# Mutational analysis of an antibody Fv designed against fructose-1,6-bisphosphatase

The target was a sequence annotated as fructose-1,6-bisphosphatase from Pseudomonadota, possibly a single domain of the protein. The site consisted mainly of β-strands and adjoining loops.

Target sequence: MRFHAQVHDENNKAVFECHVIADNSGLAREKIKKYLREHNREQEAKMLISLVEYREDIETKLLVIE

Starting Fv: VH: QVQLQESGPGLVKPSETLSLTCTVSGGSINSDKYAWGWIRQPPGKGLEWIGSIFYSGTTYYNPSLKSRVTISVDTSKNQFSLKMNSMTAADTAVYYCARGPISYDYDRGLYFPTGLAYWGQGTLVTVSS VL: QSALTQPPSVSGAPGQRVAISCTGSSANIGAVQYIHWYQQLPRTAPKLLIYGAKGRLSGVPDRFSGSQSGTSASLVITGLQPEDEADYFCQSYYIRSGTWVFGTGTKVTVL

Co-folded model of the target and the binder:
């Protein structure tokens, strides 16, 4: 499944946005957190993740976490 | 790829009913993945959502237009339609059809259409005596 | 029912930066998660430009960028080009009423 994800800080600012390929929403969230930790963005890995299924066939320029 | 095309009369007399059809090609309208919507734009003005229809047959209408609007689907023709009664000069606009992909919000547990990537080219409807 | 307010117009010289605000009320937008951006050239249908806060579509120049904070969003055009002269709309969805909500629209003029 392809997910569209936003990470929001305490002021509801979207500080990170990506697509994630995962079998379910739980795995999608874990992949996002792992990516952020590996890229020295650990504070963002603790923030709220908003997760929505992406059902369009149009490509975006967003990072895709596979 | 999916394409949408509006068709219908370009001229409607005051008090008469507008009837428009959107023909969908390159994809099926009979799908739980998409909602289908009508949007209009008076000349030189902004976009106004008229209403939308889901696969289930559930319809949503702009409250300001609800009393005179009906949206329906003909799956055998891969089309959806707009009927708007009691037309006036204020209803002169370009009318668009559009596809709204239905996404699942895993935080709210709700389905919603979002991101309108596919629009028809639009059809001008003039209301004139 | 307009729920997203934009400035009616902005302008800039070629090469300059312009920004377009899109402001919703929490009372009106409440459950809105994503705000999208559209470009509309004269006598054409709106074209999806940015999906969500920052998701520029393939084929959209990188001088277009977006951001979102709560019920507000911004579209920024850097290195403004003559072909960027168009109307720009933000758009969202109000889950409680099933409403497709469009911004009031902004005309970008290149001087």
């Amino acid at each position: 499944m392809r997910f569209h994800a936003q990470v929001h800080d305490e002021n509801n600012k979207a500080v990170f946005e990506c697509h994630v390929i995962a079998d379910n929403s739980g795995l999608a969230r874990e992949k996002i957190k792992k990516y952020l930790r590996e890229h020295n963005r650990e504070q963002e890995a603790k923030m709220l993740i908003s997760l929505v299924e992406y059902r369009e066939d149009i490509e975006t320029k967003l990072l895709v976490i596979e | 790829q999916v394409q949408l095309q509006e068709s219908g009369p370009g001229l409607v007399k005051p008090s008469e009913t507008l009837s428009l059809t959107c023909t969908v090609s390159g994809g099926s309208i009979n799908s739980d993945k998409y909602a289908w919507g009508w949007i209009r734009q008076p000349p030189g003005k902004g976009l106004e959502w008229i209403g939308s229809i889901f696969y289930s047959g559930t319809t949503y209408y702009n409250p300001s237009l609800k009393s005179r609007v009906t949206i329906s689907v003909d799956t055998s023709k891969n089309q959806f339609s707009l009927k708007m009664n009691s037309m006036t000069a204020a209803d002169t606009a370009v009318y668009y059809c559009a596809r709204g992909p239905i996404s699942y919000d895993y935080d709210r547990g709700l389905y919603f259409p979002t991101g309108l990537a596919y629009w028809g080219q639009g059809t001008l409807v003039t209301v004139s005596s | 029912q307009s729920a997203l307010t934009q400035p009616p117009s902005v302008s800039g010289a070629p090469g300059q930066r312009v920004a377009i605000s899109c402001t919703g009320s929490s009372a009106n937008i409440g459950a809105v998660q994503y705000i999208h951006w559209y470009q509309q050239l004269p006598r054409t249908a709106p074209k999806l430009l940015i999906y969500g806060a920052k998701g520029r579509l393939s084929g959209v120049p990188d001088r277009f960028s977006g951001s979102q904070s709560g019920t507000s969003a911004s579209l920024v055009i850097t290195g403004l080009q003559p072909e960027d002269e168009a109307d720009y709309f933000c758009q969202s969805y109000y889950i409680r009423s099933g409403t497709w909500v469009f911004g009031t629209g902004t005309k970008v003029t290149v001087l």

All structures and effects on binding came from prediction, and none was measured at the bench. Residues are numbered sequentially along each chain, and antibody positions are labelled heavy or light.

In the starting model, heavy CDR-H3 ran alongside target L51 to R55, while light CDR-L2 and the nearby framework met target N12 to E17 and I58 to K61. Each mutant was built from and compared with the baseline, the best design at that point.

## Heavy Y34W + light G52D + light G55T

Heavy Y34 grazed target R55, light G52 lay close to target Q6 and E17, and the light G55 backbone hydrogen-bonded to target E17. The mutant ranked far worse and was discarded. It could not be placed reliably on the target. Crowding at the former glycines or repulsion between the aspartate and target E17 may have contributed.

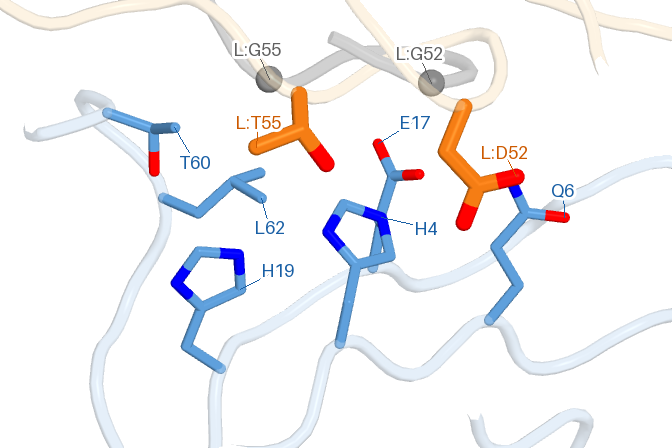
Light G55T and G52D are overlaid on the baseline pose near target H4, Q6 and E17, with old side chains gray, new ones orange and target residues blue. Throughout, dashed lines are the polar contacts of just the one model drawn; a bond that most other predictions lack is treated as absent in the text.

## Heavy D105L + light Y34L + light K54R

Heavy D105 rested against target V52. Light Y34 contacted target H4, Q6 and V52 and hydrogen-bonded to the H4 backbone, while the light K54 backbone bonded to target E17. This combination ranked better and became the baseline.

Light R54 kept its backbone bond, lay against target V15 and added hydrogen bonds to the target A14 and V15 backbone. Light L34 retained only target V52, heavy L105 made marginal contact, and heavy D107 moved a hydrogen bond from target L51 to S50. Arginine can donate several hydrogen bonds to exposed carbonyls, which may have helped, but its contribution was not isolated.

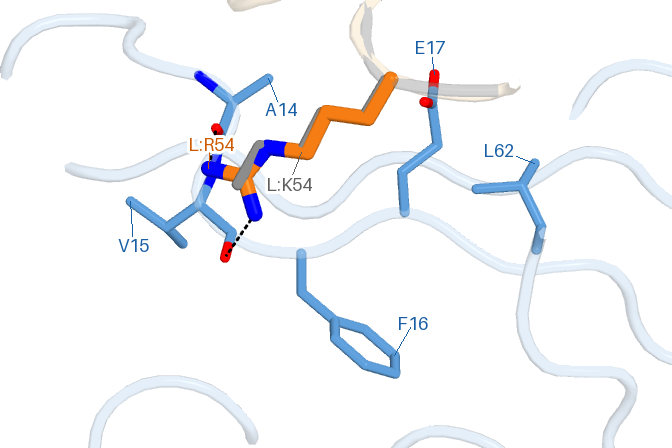
Light K54R is shown beside target A14, V15 and E17.

## Light G52P + light G55P

Light G52 skimmed target H4, Q6 and E17, and light G55 made its backbone bond to target E17. The double mutant was far inferior by the score and was dropped. No dependable complex emerged. Proline lacks an amide hydrogen and restricts backbone angles, either of which could have disrupted this loop.

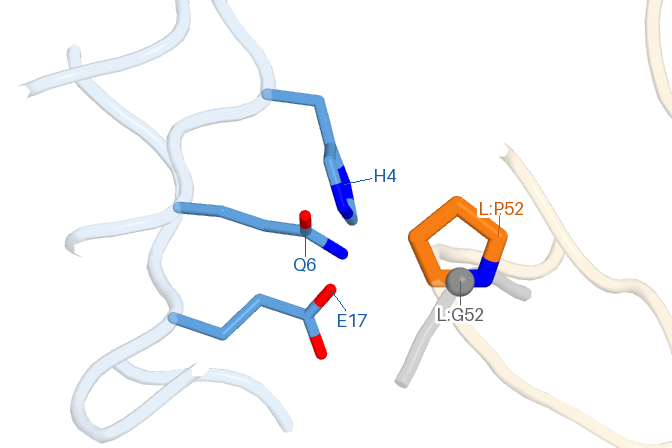
Light G52P is overlaid on the baseline pose with target H4, Q6 and E17.

## Heavy P101Y + heavy Y106H + light V32L

Heavy P101 lay against target R55 and E56. Heavy Y106 contacted target F3, S25, L51 and E53 and paired with the L51 backbone, whereas light V32 had no consistent partner. The mutations were expected to reduce affinity greatly and were not kept. The binding mode became uncertain, possibly through loss of proline's rigidity or tyrosine's broad packing surface.

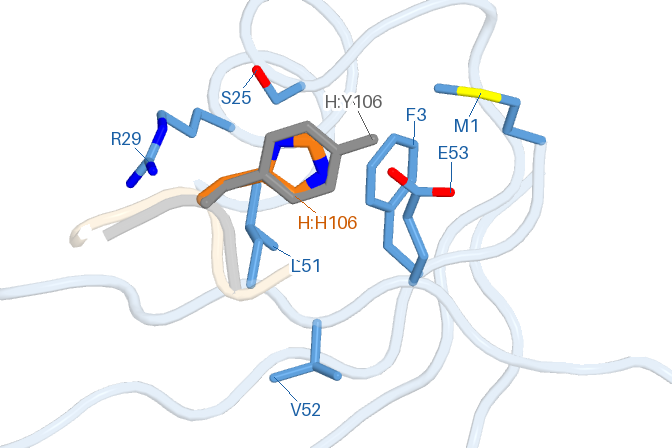
Heavy Y106H is shown among target F3, S25, L51 and E53.

## Light G52A

Light G52, only lightly in contact with target H4, Q6 and E17, was changed alone. The mutant ranked far worse, leaving the baseline unchanged. One added methyl group was enough to prevent a reliable placement, suggesting that the position needed glycine's small size or its unusual backbone freedom.

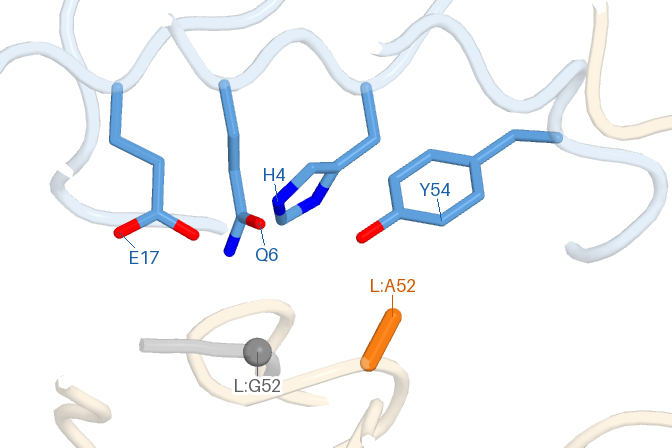
Light G52A is shown near target H4, Q6, E17 and Y54.

## Heavy D107F

Heavy D107 formed a salt bridge with target R29 and both contacted and hydrogen-bonded to target S50. Phenylalanine was far inferior by the score and was rejected. The model gave no trustworthy arrangement, but a bulky nonpolar ring probably suited these polar partners poorly.

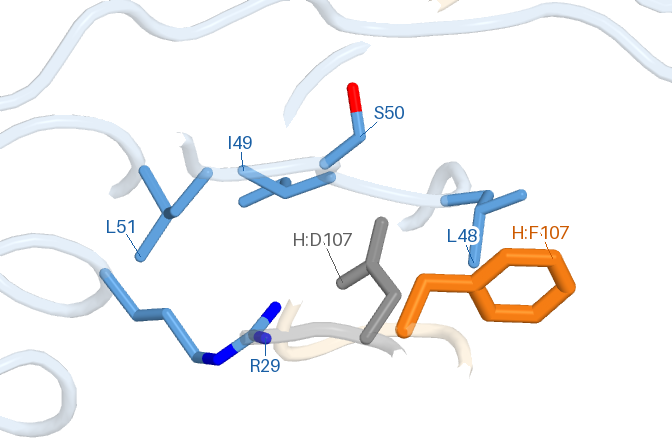
Heavy D107F is shown with target R29, S50 and L51.

## Light L34Y + light A53N + light R54K

Light L34 touched target V52, the light A53 and R54 backbones bonded to target E17, and light R54 also engaged target A14 and V15. The mutant ranked far worse and was set aside.

Light Y34 regained its original contacts, and light G52 and Q68 formed new hydrogen bonds. However, light N53 and G55 lost their bonds to target E17, light K54 lost target V15, and heavy D107 lost its salt bridge. Loosening along the target strand may have outweighed the gains.

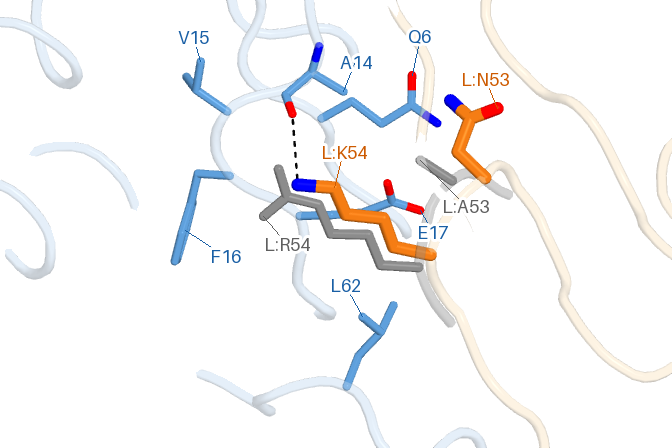
Light R54K and A53N are shown beside target Q6, A14, V15 and E17.

## Heavy G115S + light R56S

Heavy G115 scarcely reached target E56, while light R56 lay against target K61 and paired with its backbone. Together the mutations were expected to enhance affinity, and both entered the baseline.

Heavy S115 contacted and hydrogen-bonded to target E56, which lost its salt bridge to heavy R99. Light S56 preserved the backbone pairing, and target K61 gained a backbone bond from light V60 and a salt bridge with light D62. A hydroxyl suits a carboxylate, and removing arginine may have eased repulsion of the lysine. Either could explain the gain.

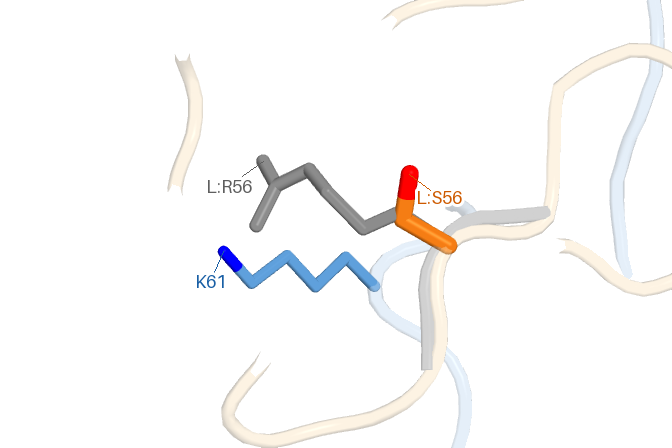
Light R56S is shown next to target K61.

## Light L34F + light S56R

Light L34 contacted target V52, and light S56 paired with the target K61 backbone. The mutant ranked worse and was not retained. Light F34 spread across target H4, Q6, S50 and V52, but target K61 lost its bonds to light V60 and D62. This was consistent with arginine disturbing the lysine's surroundings, although the phenylalanine may also have carried a cost.

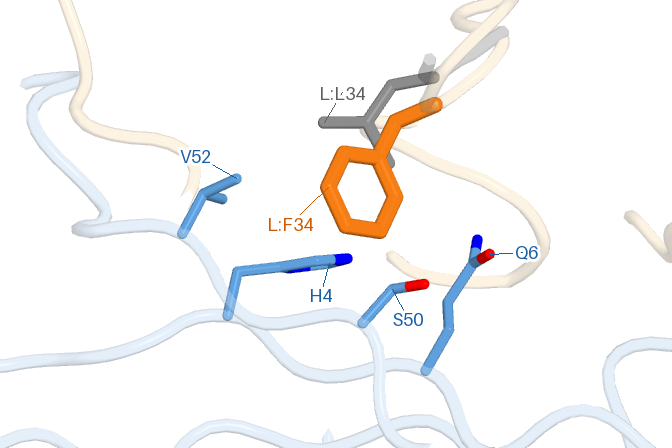
Light L34F is shown with target H4, Q6, S50 and V52.

## Heavy Y104H + heavy A117N

Heavy Y104 paired with the backbone of target E53, and heavy A117 brushed target E56 and I58. By the score, the mutant was far inferior, so the baseline stood. Its position on the target was unresolved. The earlier contacts did not explain this, since histidine could in principle make the same backbone bond.

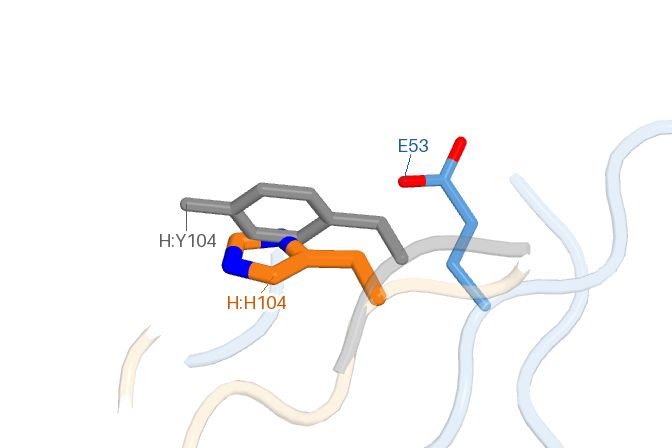
Heavy Y104H is shown beside target E53.

## Heavy I102L + light G52S + light S58N

The heavy I102 backbone bonded to target R55, light G52 bordered target H4, Q6 and E17, and light S58 contacted target E59 and paired with its backbone. This combination ranked far worse and was discarded.

Heavy L102 and light N58 preserved their contacts. Light S52 hydrogen-bonded to target H4, Q6 and E17, but light G55 lost its bond to target E17. As with alanine, a side chain at light position 52 may have strained the loop, even while making new bonds.

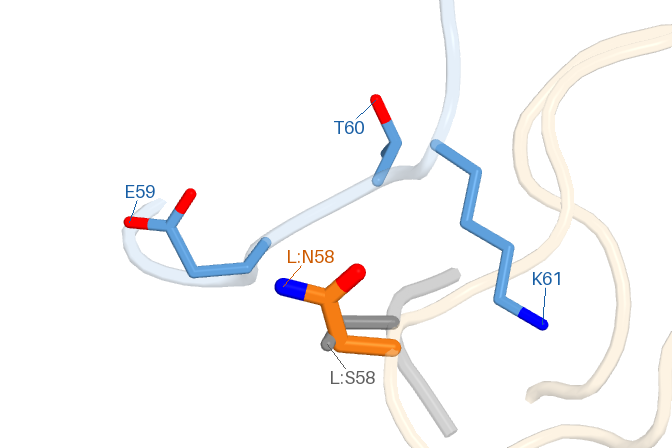
Light S58N is shown alongside target E59, T60 and K61.

## Heavy L105V

Heavy L105 made only glancing contact with target L51 and V52. Valine was superior by the score and was carried into the baseline.

Heavy V105 settled against target V52. Heavy K33 gained contact with target R55, and light L34 with target H4 and Q6, although heavy D107 lost its hydrogen bond to target S50 and heavy F112 left target V52. Valine's β-branched side chain favors an extended backbone, which probably suited a segment paired with a target strand.

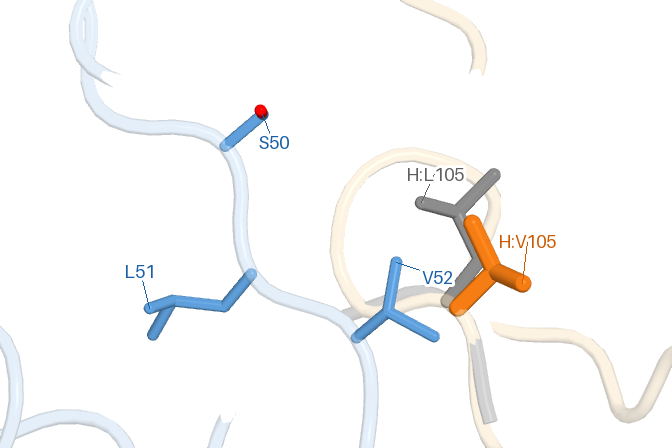
Heavy L105V is shown with target S50, L51 and V52.

## Heavy Y106F + light Y51F + light G55P

Heavy Y106 lay against target F3, S25 and L51, and light Y51 against target H4, Y54 and E56. The light G55 backbone bonded to target E17. A large reduction in affinity was expected for this mutant, and it was dropped.

Both phenylalanines retained the tyrosines' contacts, whereas light P55 lost the bond to target E17. Proline was therefore the likeliest cause, though the missing hydroxyls were not tested separately.

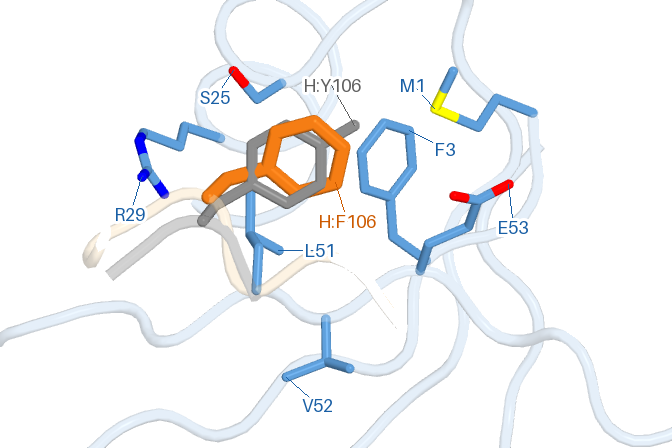
Heavy Y106F is shown among target F3, S25, L51 and E53.

## Light L34Y + light A53N + light R54K on the later baseline

These mutations recurred with light L34 now touching target H4, Q6 and V52. Light A53 and R54 still bonded to target E17, and light R54 to target A14 and V15. The mutant ranked worse and was not adopted.

Light N53 again lost the bond to target E17, and light K54 the bond to target V15, despite new backbone bonds from light Q33 and G52. This time light G55 kept its bond, which may partly explain the smaller penalty.

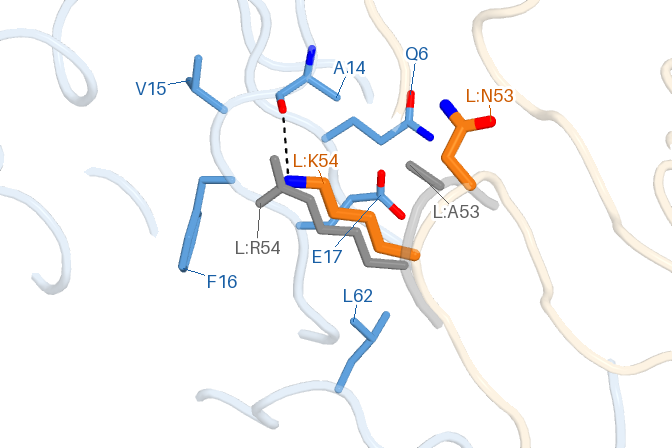
Light R54K and A53N are shown near target A14, V15, F16 and E17.

## Light G55H + light L57T + light S58Y

Light G55 bonded to target E17, light L57 rested on target I58, and light S58 paired with target E59. The mutant ranked far worse and was rejected. No convincing complex was predicted. Added bulk or the loss of leucine's hydrophobic contact could have been responsible.

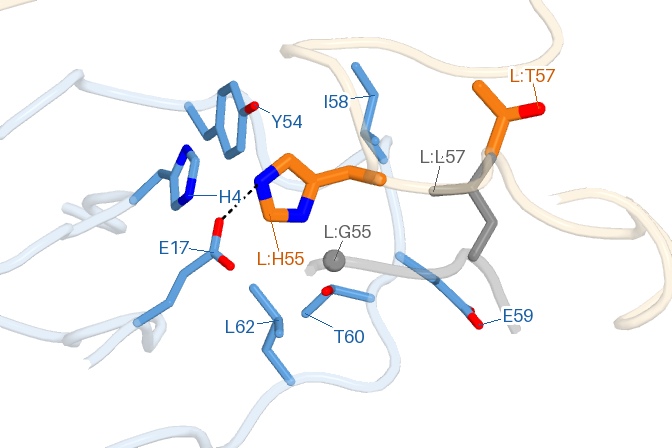
Light G55H and L57T are shown with target E17, Y54, I58 and T60.

## Heavy T114R + heavy Y118L + light G55A

Heavy T114 grazed target V52, heavy Y118 contacted and hydrogen-bonded to target D57, and light G55 bonded to target E17. The combination was far inferior by the score, and the baseline was retained. Its placement was too uncertain to assign contacts. Leucine cannot replace tyrosine's hydroxyl, and the other mutations added bulk, so any of them may have contributed.

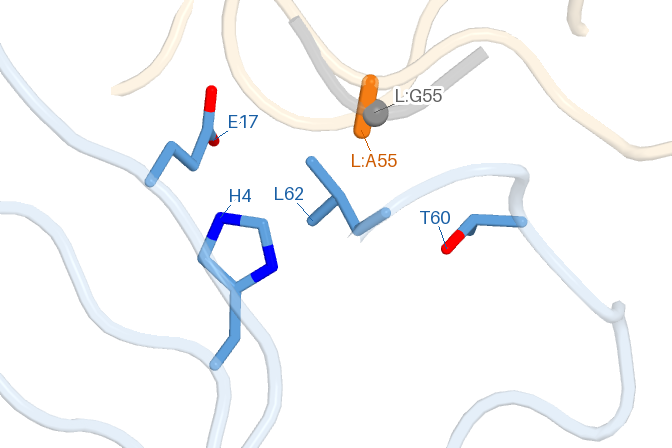
Light G55A is shown near target H4, E17, T60 and L62.

## Final design

The best design ranked far better than the start and carried heavy D105V + heavy G115S + light Y34L + light K54R + light R56S. Its interface was predicted with confidence.

Final Fv: VH: QVQLQESGPGLVKPSETLSLTCTVSGGSINSDKYAWGWIRQPPGKGLEWIGSIFYSGTTYYNPSLKSRVTISVDTSKNQFSLKMNSMTAADTAVYYCARGPISYVYDRGLYFPTSLAYWGQGTLVTVSS VL: QSALTQPPSVSGAPGQRVAISCTGSSANIGAVQLIHWYQQLPRTAPKLLIYGARGSLSGVPDRFSGSQSGTSASLVITGLQPEDEADYFCQSYYIRSGTWVFGTGTKVTVL

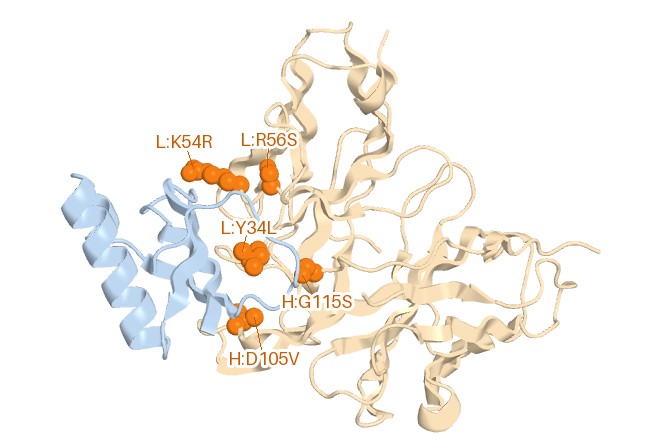
The final complex is shown with the target pale blue, the Fv pale orange and side chains that differ from the start as orange spheres.

## What the predictions favored

The predictions favored a binder that followed the target's strands and loops through backbone hydrogen bonds, chiefly from heavy positions 102 to 106 and light positions 53 to 58, 68 and 70.

In the heavy chain, the preferred design placed valine at 105 against target V52, an aromatic ring at 106 against target F3, S25 and L51, and hydroxyls at 115 and 118 toward target E56 and D57. Aspartate was strongly preferred over phenylalanine at heavy 107, although its salt bridge was absent from the final model.

In the light chain, it placed leucine at 34 over target H4, Q6 and V52, arginine at 54 toward the target A14 and V15 backbone, and a small neutral residue at 56 beside target K61. These preferences, like heavy S115, emerged only in combinations.

The predictions argued against side chains at light G52, where alanine alone was strongly unfavorable. Every mutant altering light G55 or A53 also ranked worse, though always alongside other mutations. Extra contacts were not favored when they came with the loss of CDR-L2 backbone bonds to target E17.